The target here is a protein tyrosine phosphatase from Clostridia, an enzyme class that removes phosphate from tyrosine side chains. The binder is a nanobody, a single antibody domain that reaches its target mainly through three loops, CDR1, CDR2 and CDR3. Everything said below about structure and binding is computed by a model, not measured: likely, but unverified.

Target sequence: MRKLLFICTGNTCRSSLAEVIARRILEERGKEKEVLVSSAGLAAIPGMPASPQAIEVAEQEGLDLKGHQARNATPEGLKEADLILTMTEQHKQMICELVPRIDDKVYTLKEYAADTREEIENNPDIADPFGESVEVYQECYEELKRYVTRAMDKFLEKEPGADSA
Starting nanobody sequence: QVQLQESGGGLVQAGGSLRLSCAASAALANINTPGWYRQAPGKERAAAAAAYRSGGTNAADSVKGRFTISRDNAKNTVYLQMNSLKPEDTAVYYCAAVVVRRGIDEYWGQGTQVTVSS

The predicted pose of the binder on its target:
Amino acid sequence: MRKLLFICTGNTCRSSLAEVIARRILEERGKEKEVLVSSAGLAAIPGMPASPQAIEVAEQEGLDLKGHQARNATPEGLKEADLILTMTEQHKQMICELVPRIDDKVYTLKEYAADTREEIENNPDIADPFGESVEVYQECYEELKRYVTRAMDKFLEKEPGADSA
Amino acid sequence: QVQLQESGGGLVQAGGSLRLSCAASAALANINTPGWYRQAPGKERAAAAAAYRSGGTNAADSVKGRFTISRDNAKNTVYLQMNSLKPEDTAVYYCAAVVVRRGIDEYWGQGTQVTVSS
Repeated sequence: MRKLLFICTGNTCRSSLAEVIARRILEERGKEKEVLVSSAGLAAIPGMPASPQAIEVAEQEGLDLKGHQARNATPEGLKEADLILTMTEQHKQMICELVPRIDDKVYTLKEYAADTREEIENNPDIADPFGESVEVYQECYEELKRYVTRAMDKFLEKEPGADSA
Repeated sequence: QVQLQESGGGLVQAGGSLRLSCAASAALANINTPGWYRQAPGKERAAAAAAYRSGGTNAADSVKGRFTISRDNAKNTVYLQMNSLKPEDTAVYYCAAVVVRRGIDEYWGQGTQVTVSS
């Protein structure tokens, strides 16, 4: 079972939304038993729920964040992940500083998902909606959905050979 | 390491207010995320509020709109303003700090008792 890990700062907004979007995609594609999706923060208060605005936006889209509890990344969890997708370049840099020689599996979400570098050149990060209105969270959700969907397409792509269906 | 000392707890009537303080031994600017937890009798410790370095704050649903976390870098102090208190807010309140350097380190205070009478 491959492990996909989404990372932001507090694990109450962007990464928690990305997690539930990805889990929905796995369910819709019948891939739940092939990939374990999780999320963590780099400076979270463990046990904090998702922000009210993130919960509201998720509910509007039929996703459930009410049970979410923030947690921090651990060196062990980072090493065990098969792919780590961060919300920003700064998050990516922080992970590479925390765990030596991990950079071959750490990407920003947009970097991993994009078809060309020009696509994200001037907007490489998923902006932090924290503290903003529900409308800003909705815009963040829509951006996350686009990039998470594309990232999942790439991640779920079968390796050439053996068990391709 | 970071030492945290809470104060300001006590007995208050329902509907009342309290402000908890947490003095930090390290410069508050070097703490990535200060926060507050609480532990009601017979329950697990639960996160109540966080103040992120970006300036945003979060609070648990049970205290949202009633509790406000803030920080005063000049005094190296984190506050929890607790308004419209209810008997179910009775708990030991712990200050916490998350510090990111060579790892992600979590520090805790000793706790301060808050008791809300009906």

Residues are numbered sequentially along each chain shown, so the nanobody numbers do not follow an antibody numbering scheme.

The chemical problem is a surface with few large handles. At its center lies a target loop running from Gly41 to Pro49, rich in small and greasy residues: Leu42, Ala43, Ala44, Ile45, Pro46, Met48. Such a loop offers shallow nonpolar contact and exposed backbone, but little charge to grip. Around it sit a few more distinctive features: the polar Thr12 and Asn72, the aromatic Phe130 and the acidic Asp128. A binder has to fit closely against the greasy loop and satisfy the polar groups it covers. The starting design places Thr33, Ala50, Val98 and Ile104 against or beside that loop, with Tyr52 and Asn58 reaching toward its edges. It is the first running best, and each mutant below is compared with the running best of its moment.

The first mutation, A50I, is in CDR2. Relative to the running best, A50I is predicted to weaken the association with the target substantially, so the starting design stands. Ala50 of the binder rests on the target's Ile45. Isoleucine is just as nonpolar but much larger, and the model finds no reliable placement for the mutant. The likely problem is size: there seems to be room here for a methyl group and little more.

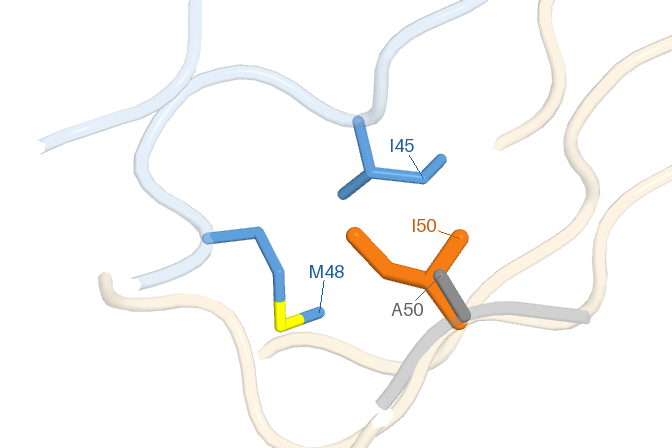
A50I, with the old side chain in gray, the new one in orange and target residues Ile45 and Met48 in blue, the variant being laid onto the earlier design's pose. Dashes in these pictures mark polar contacts in a single prediction; the text follows the consensus of the predictions, so the two can differ.

Next comes G56S, also in CDR2. The likely effect of G56S is that binding gets much weaker, and the running best is unchanged. Gly56 only grazes the target's Phe130, so little direct contact is at stake, yet the mutant has no dependable pose. Glycine lets a backbone adopt shapes that other residues resist, and serine may cost the loop that freedom.

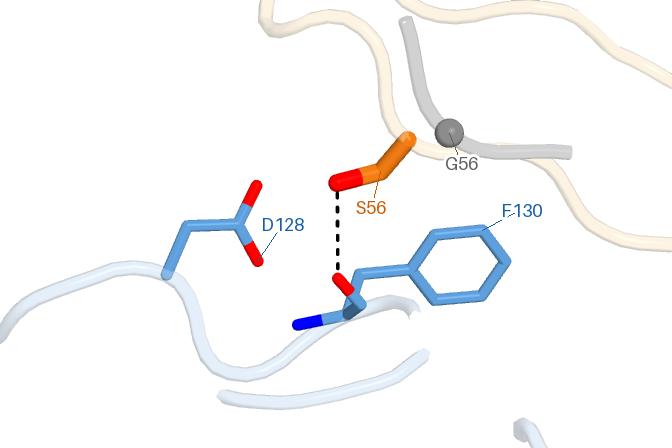
G56S, shown with target residues Asp128 and Phe130.

One position along is T57V. Against the target, the T57V variant is predicted to perform far worse than the running best, and it is dropped. Thr57 makes only slight contact with the target's Phe130. Valine has nearly the same size and shape but lacks the hydroxyl group, so the lost polarity is the natural suspect. The contacts themselves do not explain so large an effect.

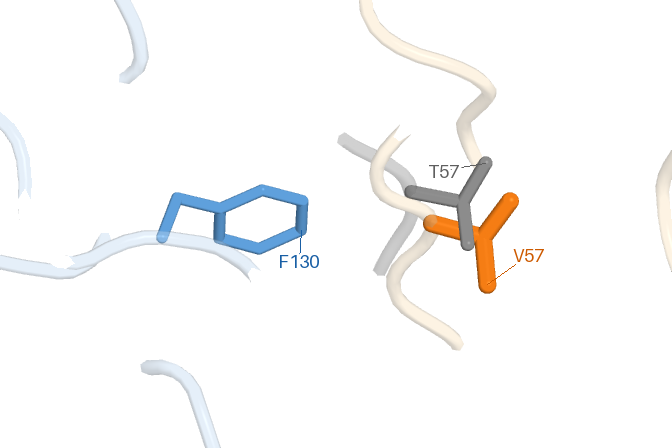
T57V, shown with target residue Phe130.

The mutation G35V moves to CDR1. Relative to the running best, G35V is predicted to weaken the association with the target strongly, and the design carried forward does not change. Gly35 lies at the margin of the contact with the target's Ile45. Valine brings a bulky branched side chain to a place that had none, and the modelled complex loses its defined arrangement, probably because that bulk is hard to accommodate.

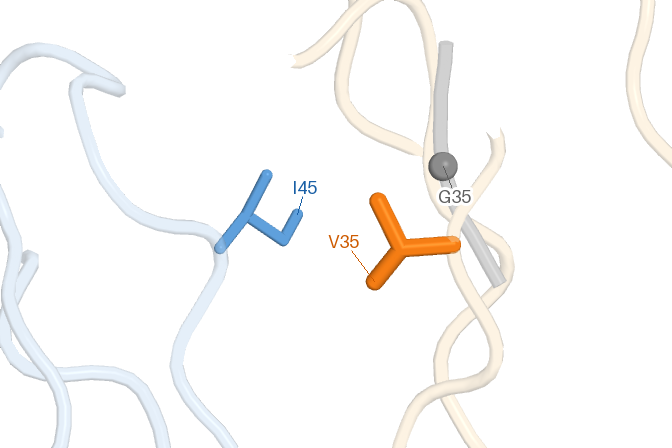
G35V, shown with target residue Ile45.

Back in CDR2, Y52K exchanges an aromatic ring for a charged chain. The likely effect of Y52K is that binding gets much weaker, so tyrosine stays. The ring of Tyr52 lies against the target's Gly10 and Phe130. Lysine is long enough to reach out, but it has no flat aromatic face to offer Phe130, and its charge gains little from a nonpolar partner. The model cannot place this mutant with confidence.

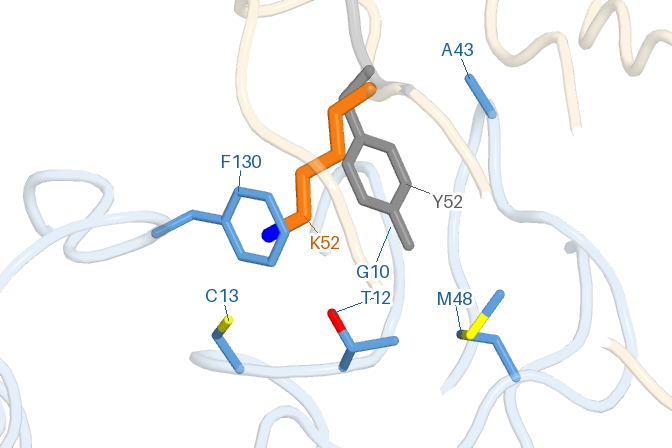
Y52K, laid onto the earlier design's pose, with target residues Gly10, Thr12, Cys13, Ala43, Met48 and Phe130.

In CDR3, V98I adds a single carbon. Against the target, the V98I variant is predicted to perform worse than the running best, which is retained. Val98 sits on the target's Ala43. Isoleucine keeps that contact and gains another with Ile45, but elsewhere the binder's Glu106 loses its hydrogen bond to the target's Asn72. A plausible reading is that the larger side chain shifts the loop slightly, trading a polar contact for a greasy one.

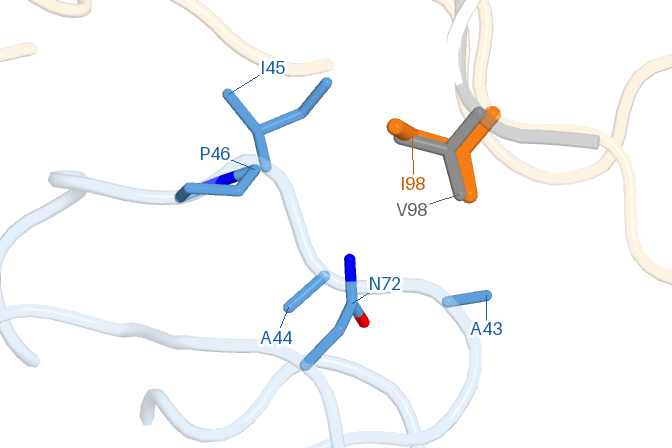
V98I, shown with target residues Ala43, Ala44, Ile45, Pro46 and Asn72.

The same position is tested with V98M. Relative to the running best, V98M is predicted to weaken the association with the target severely, and Val98 remains. Methionine is nonpolar too, but longer and more flexible than valine. No trustworthy pose emerges, so the contact with Ala43 cannot be assumed to survive. Beside so small a target residue, extra length probably has nowhere useful to go.

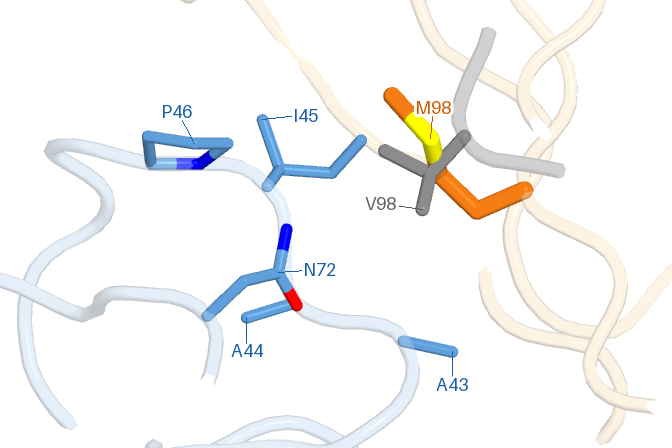
V98M, shown with target residues Ala43, Ala44, Ile45, Pro46 and Asn72.

Further along CDR3, I104F replaces a branched side chain with an aromatic one. The likely effect of I104F is that binding gets much weaker, leaving the running best in place. Ile104 nestles among the target's Leu42, Asn72 and Leu98, one of the broader nonpolar contacts in the design. Phenylalanine is greasy enough, but its ring is larger and flat, and the model no longer settles on one arrangement. A mismatch of shape is the likeliest cause.

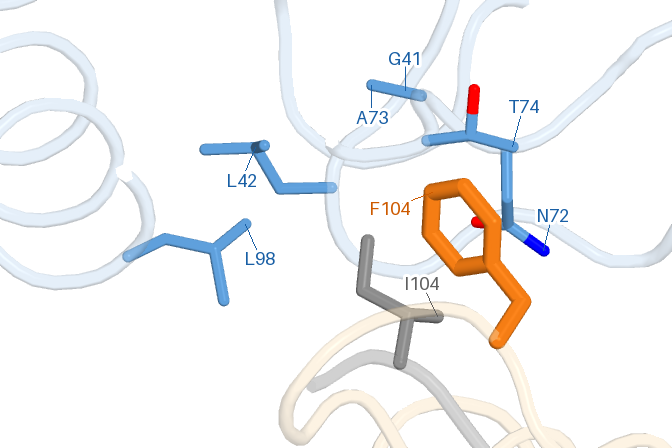
I104F, shown with target residues Gly41, Leu42, Asn72, Ala73, Thr74 and Leu98.

The mutation S54D puts a negative charge at the tip of CDR2. Against the target, the S54D variant is predicted to perform worse than the running best and is not kept. Ser54 lies near the target's Asp128, touching it only lightly. Aspartate sets one negative charge near another, and the resulting repulsion may be why the pose becomes uncertain.

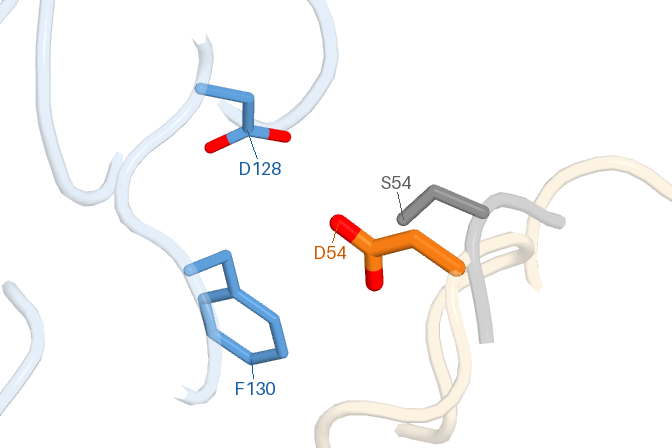
S54D, shown with target residues Asp128 and Phe130.

In CDR1, T33P alters a residue with two roles. Relative to the running best, T33P is predicted to weaken the association with the target greatly, and threonine is kept. The side chain of Thr33 hydrogen-bonds to the backbone of the target's Ala43 while resting on Ile45. Proline's side chain has no polar group, so it cannot make that bond, and the mutant's placement is unreliable.

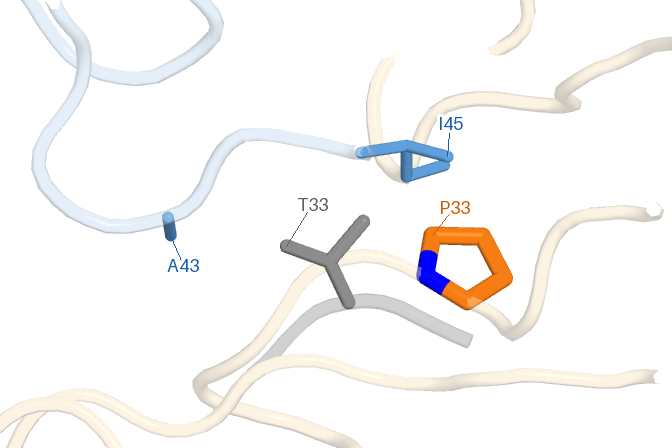
T33P, shown with target residues Ala43 and Ile45.

Position 54 returns with S54W. The likely effect of S54W is that binding gets much weaker, and Ser54 stays. Here charge is not the issue, since tryptophan is neutral. It is, however, far larger than serine, and the model offers no convincing pose. Bulk is the probable difficulty at a spot where the original residue only brushes Asp128.

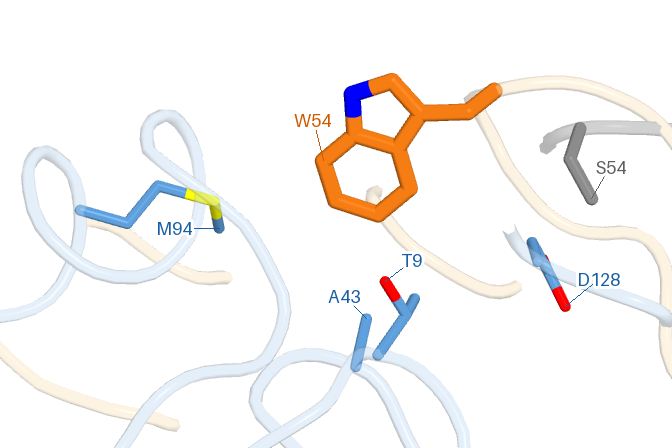
S54W, shown with target residues Thr9, Ala43, Met94 and Asp128.

P34A sits in CDR1, between Thr33 and Gly35. Against the target, the P34A variant is predicted to perform better than the running best, and it becomes the new one. Both the old proline and the new alanine merely skim the target's Ile45, so direct contact does not account for the gain. Proline is unusually rigid, and removing it may let the loop settle more comfortably.

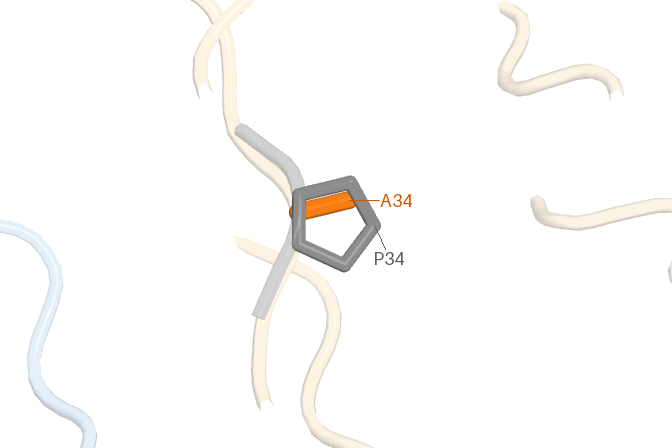
P34A, at a position where no target residue is close enough to be drawn.

The mutation G103A, in CDR3, is made on top of P34A. Relative to the running best, G103A is predicted to strengthen the association with the target, and it is carried forward. Before and after, residue 103 makes only marginal contact with the target's Leu98. The contacts therefore leave the gain unexplained. Alanine is less flexible than glycine, which might steady the loop next to Ile104.

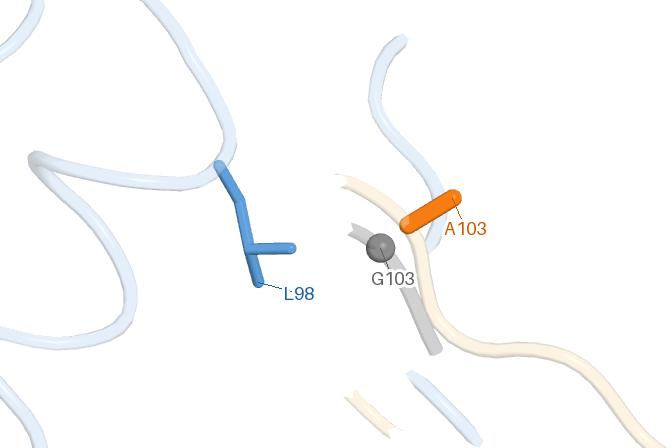
G103A, shown with target residue Leu98.

With Ala103 in place, I104M tests the neighboring residue. The likely effect of I104M is that binding gets much weaker, so Ile104 is retained. The isoleucine fills a space bordered by the target's Leu42, Asn72 and Leu98. Methionine is similarly greasy, but slimmer and floppier, and the complex loses its well-defined pose. Being nonpolar is evidently not sufficient in this model; the compact, branched shape seems to matter.

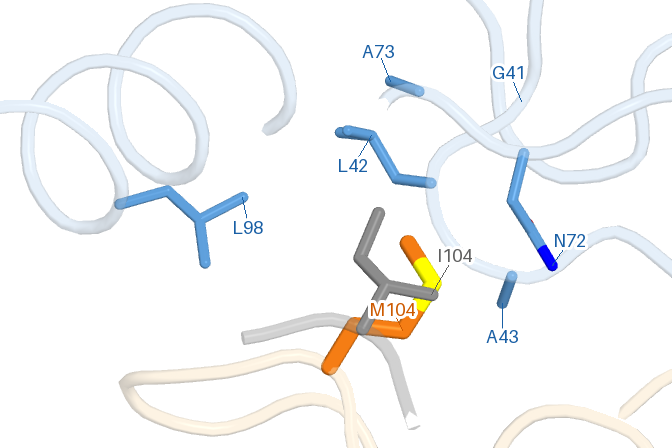
I104M, shown with target residues Gly41, Leu42, Ala43, Asn72, Ala73 and Leu98.

In CDR2, N58D swaps an amide for an acid of nearly equal size. Against the target, the N58D variant is predicted to perform better than the running best, and it takes over that role. Asn58 rests on the target's Met48 and Ser51, and its side chain hydrogen-bonds to the backbone of Pro49. Asp58 instead bonds to Thr12 and rests on Thr12 and Met48. An acid is a good hydrogen-bonding partner for a hydroxyl-bearing residue, which may favor the new arrangement.

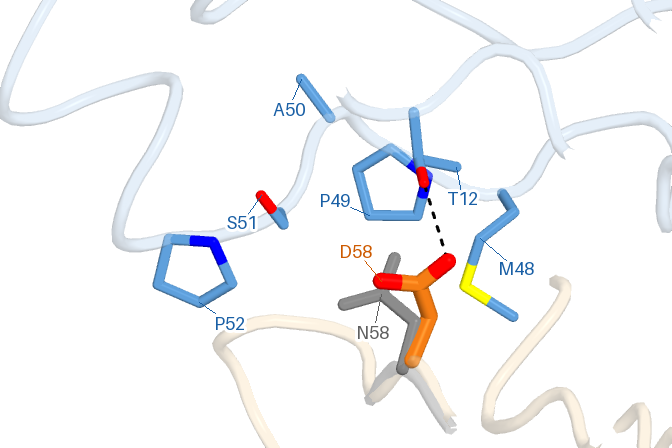
N58D, shown with target residues Thr12, Met48, Pro49, Ala50, Ser51 and Pro52.

Then comes G55M, at the tip of the same loop. Relative to the running best, G55M is predicted to weaken the association with the target sharply, and it is discarded. Gly55 scarcely meets the target's Phe130, and Met55 has no lasting contact with the target at all. The long side chain thus brings no visible return, and it may disturb a turn that relies on glycine.

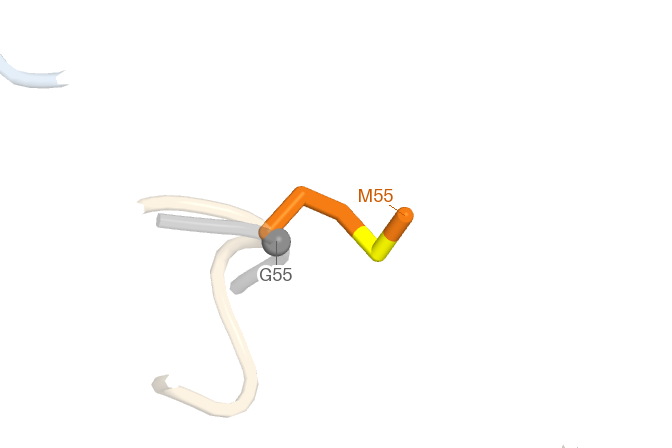
G55M, at a position where no target residue is close enough to be drawn.

R53K exchanges one positively charged side chain for another. The likely effect of R53K is that binding gets neither stronger nor weaker, and the running best keeps Arg53. Neither residue holds a stable contact with the target, and the charge is preserved, so a neutral result is unsurprising.

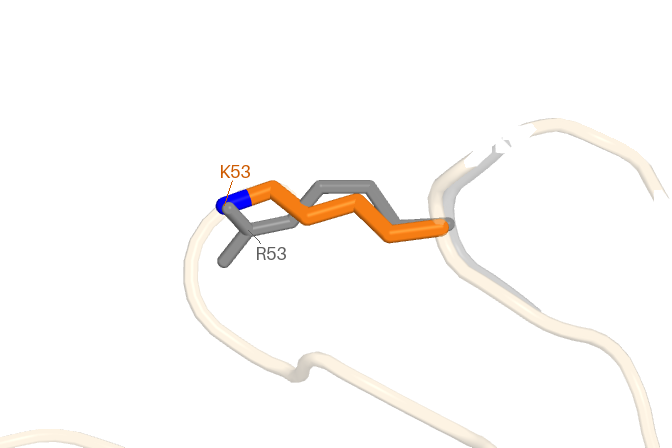
R53K, at a position where no target residue is close enough to be drawn.

Finally, D58G removes the side chain at position 58. Against the target, the D58G variant is predicted to perform worse than the running best, so Asp58 stays. The hydrogen bond to Thr12 and the contact with it vanish, leaving only a faint touch on Met48. Nearby, Thr57 of the binder also loses its contact with the target's Phe130. Glycine has no side chain to do aspartate's work, which fits the loss.

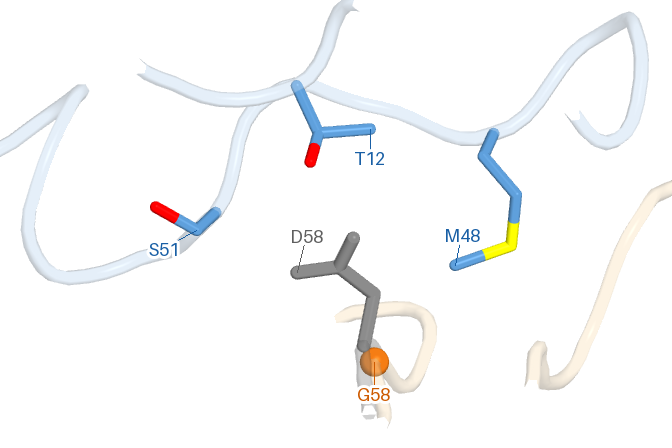
D58G, shown with target residues Thr12, Met48 and Ser51.

The overall best design therefore carries P34A, G103A and N58D, and is predicted to bind far better than the starting design.

Final nanobody sequence: QVQLQESGGGLVQAGGSLRLSCAASAALANINTAGWYRQAPGKERAAAAAAYRSGGTDAADSVKGRFTISRDNAKNTVYLQMNSLKPEDTAVYYCAAVVVRRAIDEYWGQGTQVTVSS

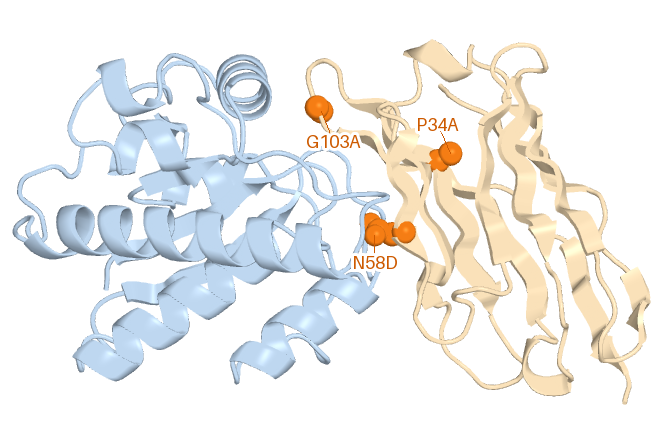
The whole final complex, with the target in pale blue, the binder in pale orange and the side chains that differ from the start as orange spheres.

What does this target want from a binder? The predictions favor close, modestly sized contacts with the greasy loop. Position 50 calls for something as small as alanine, and position 98 for valine, since both longer replacements lose ground. Position 104 needs a nonpolar side chain with isoleucine's shape; an aromatic ring and a flexible chain both fail there. At 33, threonine combines a hydrogen bond to the target's backbone with contact on Ile45, while at 52 an aromatic ring suits Gly10 and Phe130 better than a charged chain.

Position 58 rewards an acid that can engage Thr12: asparagine and glycine each do less well. The tip of CDR2 is best left small and, near Asp128, free of negative charge. Glycines at 35, 55 and 56 are poor places to add side chains, but this is no universal rule, because alanine in place of Gly103 is favored. That gain, like the one from replacing Pro34, has no clear explanation in the contacts, a reminder that residues at the edge of an interface can matter for reasons a contact list does not show.